# Nanobody variants against D-alanine--poly(phosphoribitol) ligase subunit 2

The target was D-alanine--poly(phosphoribitol) ligase subunit 2 from Bacteroidota.

Target sequence: MEIKDFLKNEIKNLSFREVDDNESIIKSKLLDSISTVELIVAIEEYIGKKIPQHLIVEENFDTIENIVETIKKVEP

Starting nanobody, numbered sequentially rather than by an antibody scheme: EVQLVESGGGLVQPGRSLTLSCAASGFLSDIDLVGWYRQAPGKQRELVAAIEAGRIKYADSVKGRFTISRDNAKNSIYLQMNSLRPEDTALYYCAALRIKPLQLYWGQGTQVTVSS

Predicted starting complex, target first:
């Protein structure tokens, strides 16, 4: 499963909405606090690595495109 | 920066109790969520209990047996685990999340093993 398809499915399960690649999910409060943790946990399981704490910031996680770019920094 | 350190894990018999503690260093003021997660071997990390905006949420599997609490004066989060079962065996993590700005902190985990 491609990373964008994974992310879209996960966000749909957590928010009950389909989102575009550039649609805000943190600033918009589409995801509440628990769902935000659940998404990060799911991403770490998908990539098989923990995301370094300094990368867990709003600008890196606010859209699907942000998350994809962040994962590239974890998986060189 | 916030650091979280869990303690209180161990080996216990089914039906017994344990209290987990999570000591935080740094500021926990303005944290949106504090909670406990657990991961059993070969399984996904799952929510056990969380406090979000004064509301408490438990996983269905622990309701009535586990109690989460927070002591702001001691900068600590607790998980009282009663009537422990073998399926509660897991590495238990303390977590803290602030949404604005987004920051997520995890402890290193404390092992709970429930076995005869």
């Amino acid at each position: 499963m491609e990373i964008k398809d994974f992310l879209k499915n996960e966000i749909k399960n957590l928010s009950f909405r389909e989102v575009d690649d550039n649609e805000s999910i943190i600033k918009s409060k589409l995801l509440d606090s628990i769902s935000t943790v659940e998404l990060i946990v799911a991403i770490e399981e998908y990539i098989g690595k923990k995301i370094p704490q300094h990368l867990i910031v709003e600008e890196n996680f606010d859209t699907i495109e942000n998350i994809v770019e962040t994962i590239k920094k974890v998986e060189p | 920066e916030v650091q979280l350190v869990e303690s209180g894990g161990g080996l216990v018999q089914p039906g017994r109790s344990l209290t987990l503690s999570c000591a935080a260093s740094g500021f926990l003021s303005d944290i949106d969520l504090v909670g406990w997660y657990r991961q059993a071997p070969g399984k996904q990390r799952e929510l056990v209990a969380a406090i979000e905006a004064g509301r408490i949420k438990y996983a269905d599997s622990v309701k009535g047996r586990f109690t989460i609490s927070r002591d702001n004066a001691k900068n600590s989060i607790y998980l009282q685990m009663n009537s422990l079962r073998p399926e509660d065996t897991a590495l238990y993590y303390c977590a803290a999340l602030r949404i604005k700005p987004l920051q997520l902190y995890w402890g290193q985990g404390t092992q709970v093993t429930v076995s005869s």

All structures and outcomes below reflect a computational prediction of the interface, and none was measured in a lab.

## 1. L97->H

The edit L97->H replaced a CDR3 leucine of the binder that rested against target S33 and V37. The mutant's predicted affinity for the target decreased sharply, and the starting design remained the template. No reliable bound arrangement emerged, so there were no new contacts to read. A polar, rigid ring probably suited the surface around target V37 less well than leucine did.

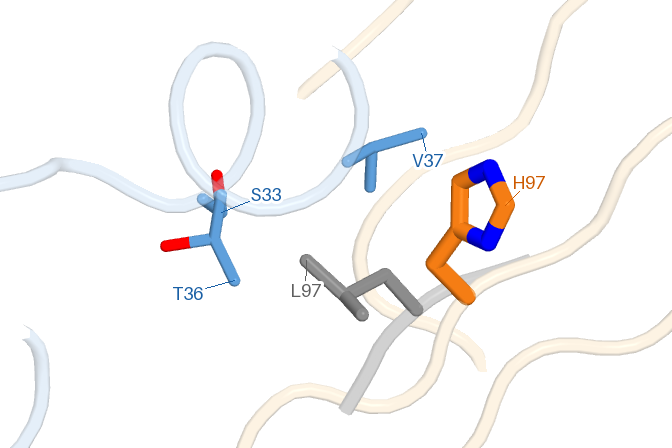
The edit L97->H, with the old side chain in gray, the new one in orange, and target S33, T36 and V37 in blue. Each close-up shows one of several predicted models, with close polar atoms joined by dashes; the discussion ignores those that don't recur across predictions.

## 2. L97->M

L97->M put methionine in the same place, over target S33 and V37. With this edit, the binder was predicted to hold the target more loosely, and the template kept leucine. Methionine preserved both contacts and also reached target T36. The extra reach did not help, perhaps because a flexible, unbranched chain is more costly to hold in place.

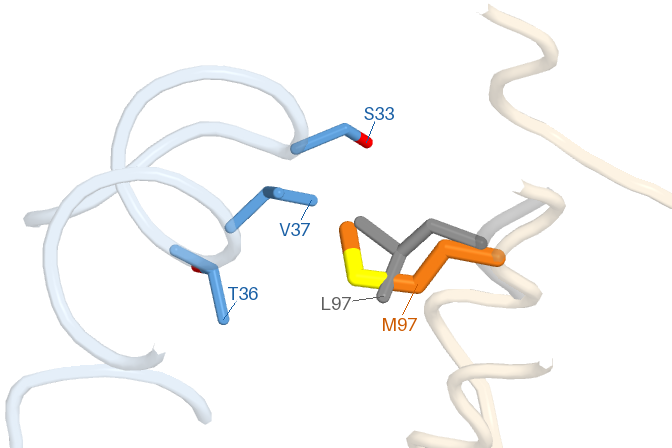
L97->M beside target S33, T36 and V37.

## 3. L33->E

In the binder's CDR1, L33->E exchanged a leucine touching target S33 and I34 for glutamate. The mutant behaved in the prediction as a severely compromised binder and was set aside. It could not be placed on the target with confidence. The likely problem was the cost of burying a negative charge against the hydrophobic target I34.

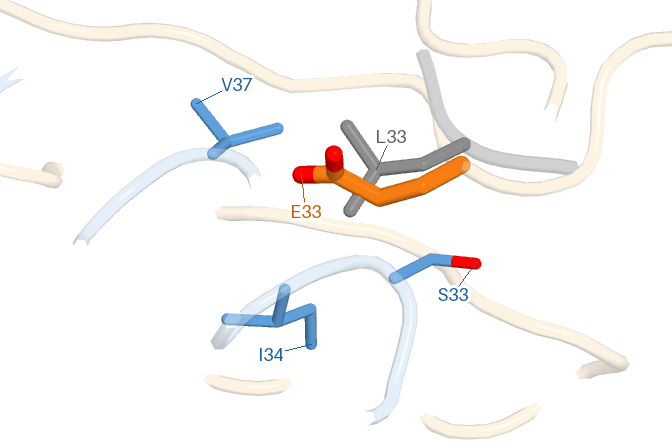
L33->E with target S33, I34 and V37.

## 4. L97->K

L97->K introduced lysine where the binder's leucine met target S33 and V37. Computed affinity fell steeply, leaving the template unchanged. The prediction did not settle on a convincing complex. Lysine has a long hydrocarbon stem, but its charged tip presumably had to shed water here without gaining a suitable partner.

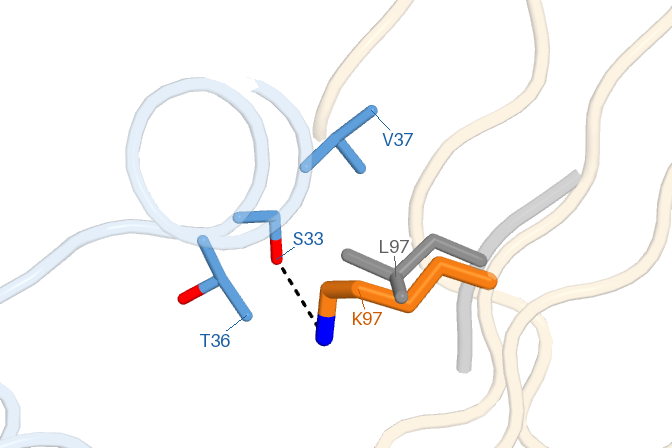
L97->K near target S33, T36 and V37.

## 5. Q103->A

Q103->A shortened a binder CDR3 glutamine that only grazed target I56. Once the edit was made, the binder was predicted to bind more tightly, and this mutant became the template. Alanine was just as marginal a neighbor of I56, so the contacts did not explain the gain. One possibility is that it favored a loop shape that suited the flanking binder residues L102 and L104.

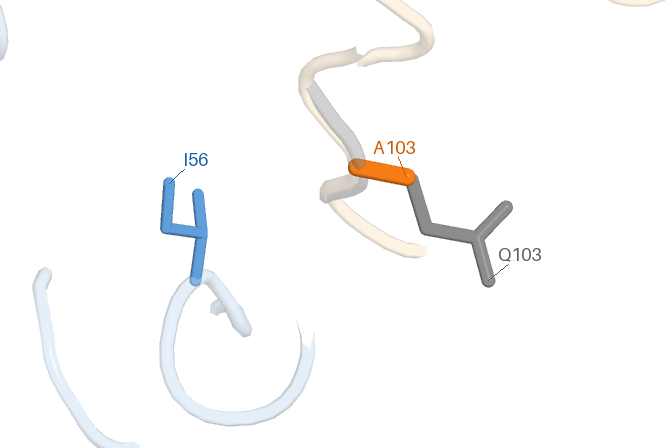
Q103->A next to target I56.

## 6. L97->H

L97->H was tried on the template carrying A103, in which the leucine lay against target S33, T36 and V37. The mutant was modelled as a much poorer binder and was not kept. Again, no trustworthy complex was obtained. The repeat suggested that the mismatch lay with histidine itself, whichever of the two residues occupied binder position 103.

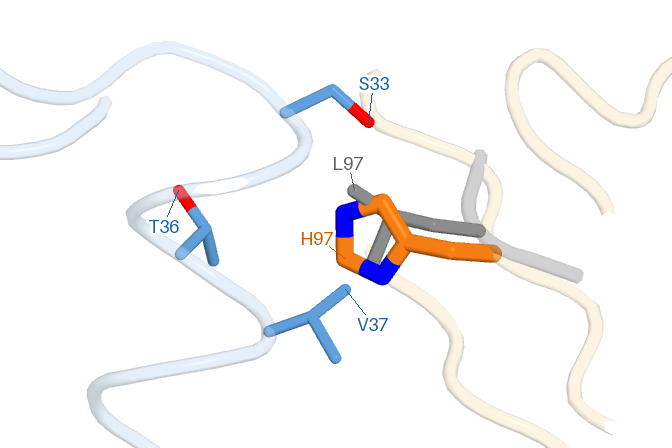
L97->H shown with target S33, T36 and V37.

## 7. L33->E

L33->E was also repeated on this template, where the binder's leucine still contacted target S33 and I34. Predicted affinity dropped by a wide margin, and the template stayed as it was. The binding arrangement was once more uncertain, which was consistent with a carboxylate being unwelcome beside a largely nonpolar patch.

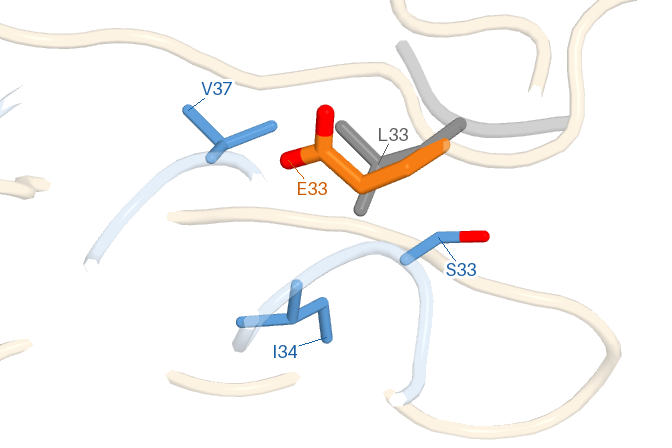
L33->E alongside target S33, I34 and V37.

## 8. L102->Y

L102->Y replaced a binder CDR3 leucine nestled among target I56, V57, E58 and F61. With tyrosine in place, the binder was expected to bind far more loosely, so leucine was retained.

Tyrosine touched target I56 and V57 but no longer E58 or F61. Binder L104 picked up target V37, while binder R45 lost its salt bridge to target E44. Binder E52 no longer sat close to target D32 or packed against target S33. Such scattered changes suggested that the ring did not fit and shifted the whole binder.

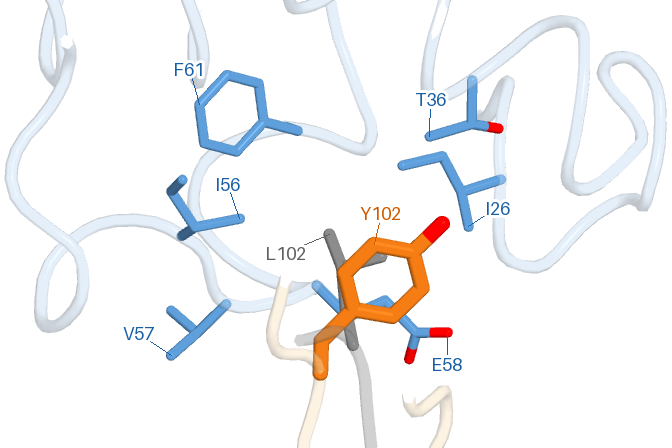
L102->Y among target I26, T36, I56, V57, E58 and F61.

## 9. L104->F

L104->F enlarged a binder CDR3 leucine that sat on target I40 and I56. The mutant came out as a weaker predicted binder and was dropped. Phenylalanine kept both contacts and added target V37, and binder Y37 formed a hydrogen bond to target E38. However, binder W106 lost its own contact with V37, so the larger ring may simply have crowded out a neighbor.

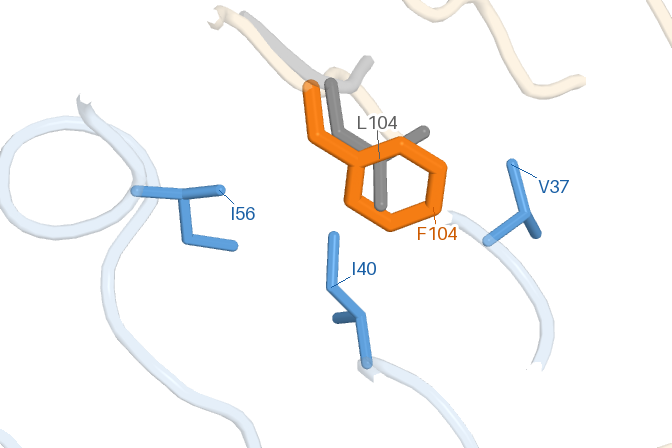
L104->F with target V37, I40 and I56.

## 10. L33->T

L33->T placed a small polar residue where the binder's leucine touched target S33 and I34. Predicted affinity was roughly maintained, and the template was not replaced.

Threonine kept both contacts and hydrogen-bonded to target S33. Binder Y37 gained a hydrogen bond to target E38 and packing against E38 and V41, while binder E52 stopped packing against target S33. The new interactions plausibly offset the smaller hydrophobic surface.

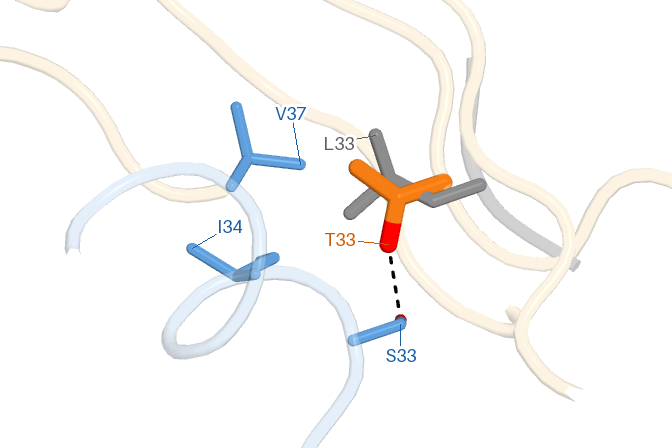
L33->T beside target S33, I34 and V37.

## 11. L104->Y

L104->Y substituted tyrosine for the binder leucine lying on target I40 and I56. Carrying this edit, the binder was computed to bind much more weakly, and the template kept L104. No dependable structure of the complex resulted. Since tyrosine differs from phenylalanine only by a hydroxyl, the likely cause was a polar group in a hydrophobic site, on top of the ring's bulk.

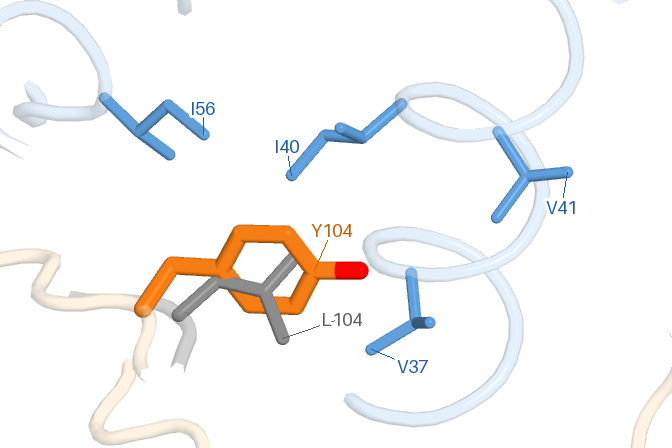
L104->Y near target V37, I40, V41 and I56.

## 12. D32->G

D32->G removed the side chain of the binder's D32, a CDR1 residue in only faint contact with target S33. In the prediction, the mutant acted as a badly impaired binder, and it was discarded.

Glycine made no consistent contact with the target. Binder E52 lost its proximity to target D32 and its packing against target S33, and binder L97 lost target T36. The aspartate's direct contact seemed too minor to explain so large an effect. Glycine may instead have loosened CDR1 and unsettled nearby residues.

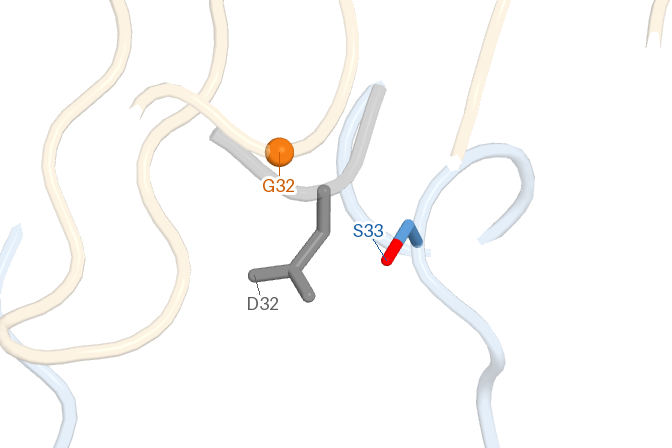
Binder edit D32->G with target S33.

## 13. L33->F

L33->F brought an aromatic ring to the binder position that contacted target S33 and I34. The mutant's predicted affinity increased, and it became the template, now carrying F33 and A103.

The ring lay across target I34 and V37. Binder Y37 gained a hydrogen bond to target E38 and packing against E38 and V41, although binder L102 lost target F61. The same Y37 contacts had appeared with threonine without a net benefit, so better coverage of the target's hydrophobic helix face was the likelier explanation.

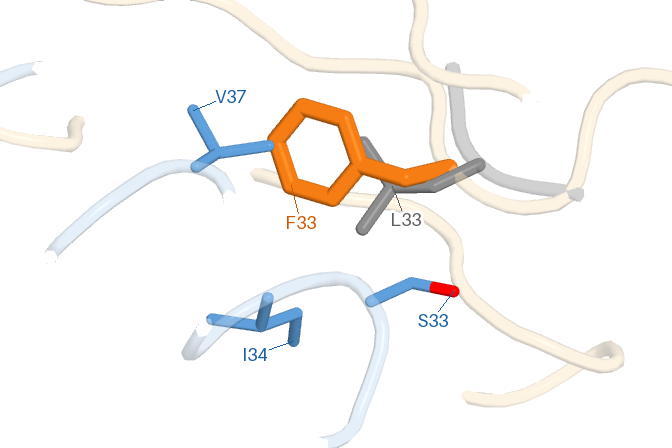
L33->F with target S33, I34 and V37.

## 14. I99->L

I99->L swapped a binder CDR3 isoleucine, which touched target S33 and T36, for its isomer. After this edit the binder was predicted to bind about as before, and the template kept isoleucine. Leucine met the same target residues, suggesting that the position of the side chain's branch mattered little here.

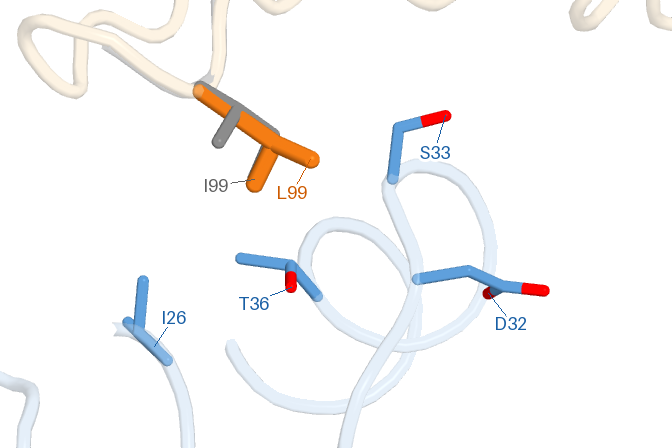
I99->L among target I26, D32, S33 and T36.

## 15. F33->I

F33->I replaced the binder's ring over target I34 and V37 with a smaller aliphatic side chain. The mutant was predicted to be a far weaker binder than the template, so F33 stayed.

Isoleucine touched target S33 and I34 but did not reach V37. Binder Y37 lost target V41, and binder E52 moved away from target D32 and lost its hydrogen bond to the backbone of target S33. Hydrophobicity alone was apparently not enough to match the reach and flat shape of phenylalanine.

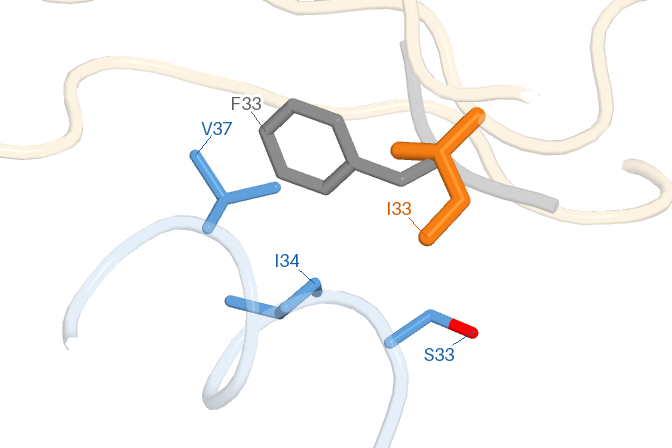
F33->I beside target S33, I34 and V37.

## 16. E52->N

E52->N changed a glutamate in the binder's CDR2. It had packed against target D32, S33 and I34 and hydrogen-bonded to S33 and to the backbone of S33 and I34, with its negative charge near that of target D32. With asparagine there, the binder was modelled as binding more tightly, and the edit joined F33 and A103 in the template.

Asparagine hydrogen-bonded to target D32 and S33 and still rested on I34. Binder D32 gained a hydrogen bond to target S33, and binder L47 and A50 met target E38 and I34, respectively. Binder Y37 let go of target E38, as did binder I99 of target T36. The gain most likely came from trading a charge repulsion for a hydrogen bond.

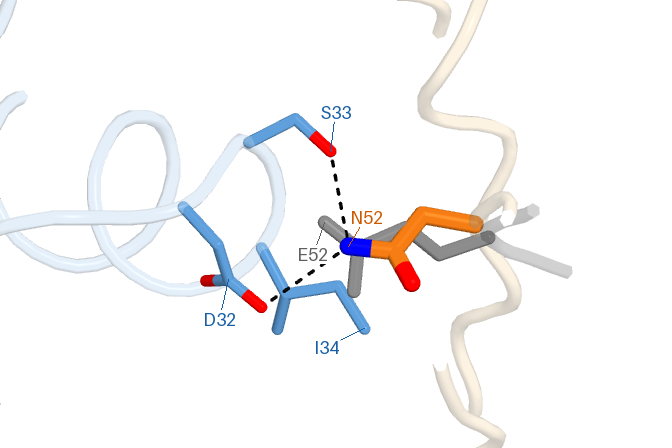
E52->N with target D32, S33 and I34.

## 17. L102->R

L102->R put arginine in place of the binder leucine that contacted target I56, V57 and E58. Expected affinity decreased greatly, and the edit was not carried forward.

Arginine touched only target E58. Binder Y37 regained its hydrogen bond to target E38, but binder N52 lost its bond to target D32, and binder R55 lost its contacts with target I34 and S35. An acidic neighbor apparently could not compensate for the lost hydrophobic packing. Like tyrosine, arginine was probably too large and polar for the site.

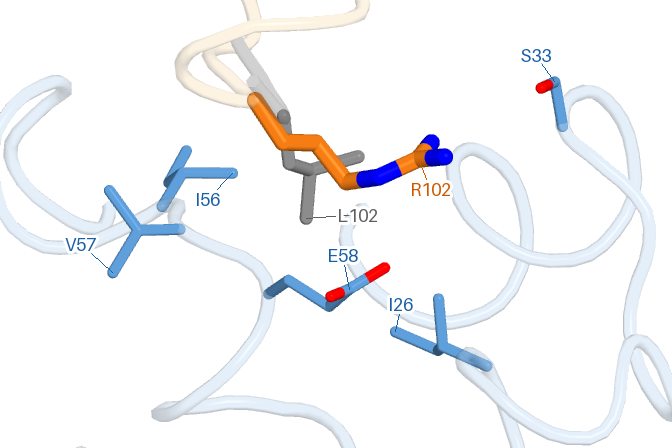
L102->R among target I26, S33, I56, V57 and E58.

## 18. R55->K

R55->K altered a binder CDR2 arginine that formed a salt bridge with target D32, leaned on I34 and hydrogen-bonded to S35. The mutant behaved as a poorer binder in the prediction, and the template kept arginine.

Lysine found no stable partner on the target. Binder Y37 recovered target E38 and binder I99 recovered target T36. Against that, target S33 lost its hydrogen bond with binder D32 and its packing with binder F33, and binder L47 left target E38. The site seemed to need arginine's flat guanidinium group, which can reach several partners at once, as well as its charge.

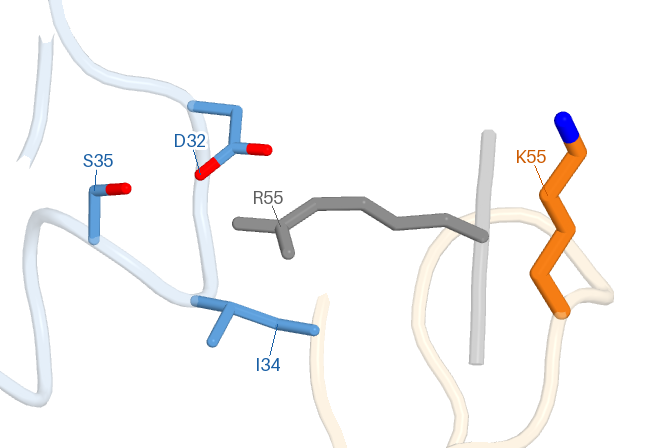
R55->K near target D32, I34 and S35.

## The final design

The best design overall combined Q103->A, L33->F and E52->N. It was predicted to bind far better than the starting nanobody, and its interface was modelled with confidence.

Final sequence: EVQLVESGGGLVQPGRSLTLSCAASGFLSDIDFVGWYRQAPGKQRELVAAINAGRIKYADSVKGRFTISRDNAKNSIYLQMNSLRPEDTALYYCAALRIKPLALYWGQGTQVTVSS

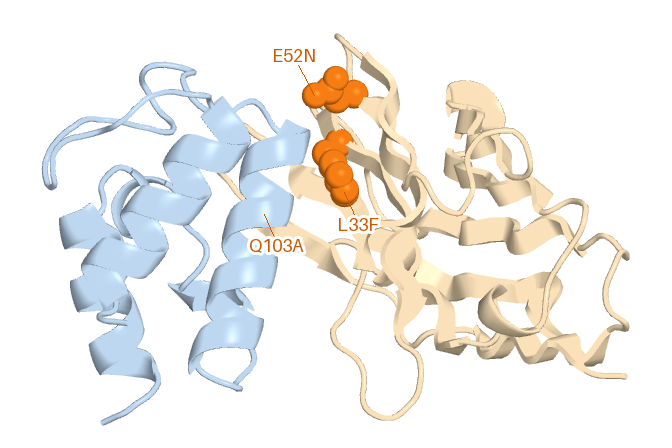
The whole final complex, with the target in pale blue, the binder in pale orange, and the side chains that differ from the start as orange spheres.

## What this target wants from a binder

The predictions favored hydrophobic side chains of the right shape over target I34, V37, I40, I56 and V57. Phenylalanine did best at binder position 33, and leucine beat every alternative tried at 97, 102 and 104. Position 99 accepted leucine or isoleucine, and the peripheral position 103 preferred alanine to glutamine. Binder framework residues Y37, R45 and W106 covered target V41, and binder R45 and K57 paired with target glutamates, though none of these was edited.

Around the acidic target D32, the predictions favored a neutral hydrogen-bonding asparagine at binder position 52 and arginine at 55. They also favored keeping the binder's own D32, possibly for the shape of CDR1.

On the binder, they disfavored the charged residues tried at 33, 97 and 102, histidine or methionine at 97, and the aromatic rings tried at 102 and 104. They also argued against isoleucine in place of F33, glycine at 32, lysine at 55, and a negative charge at 52 facing target D32.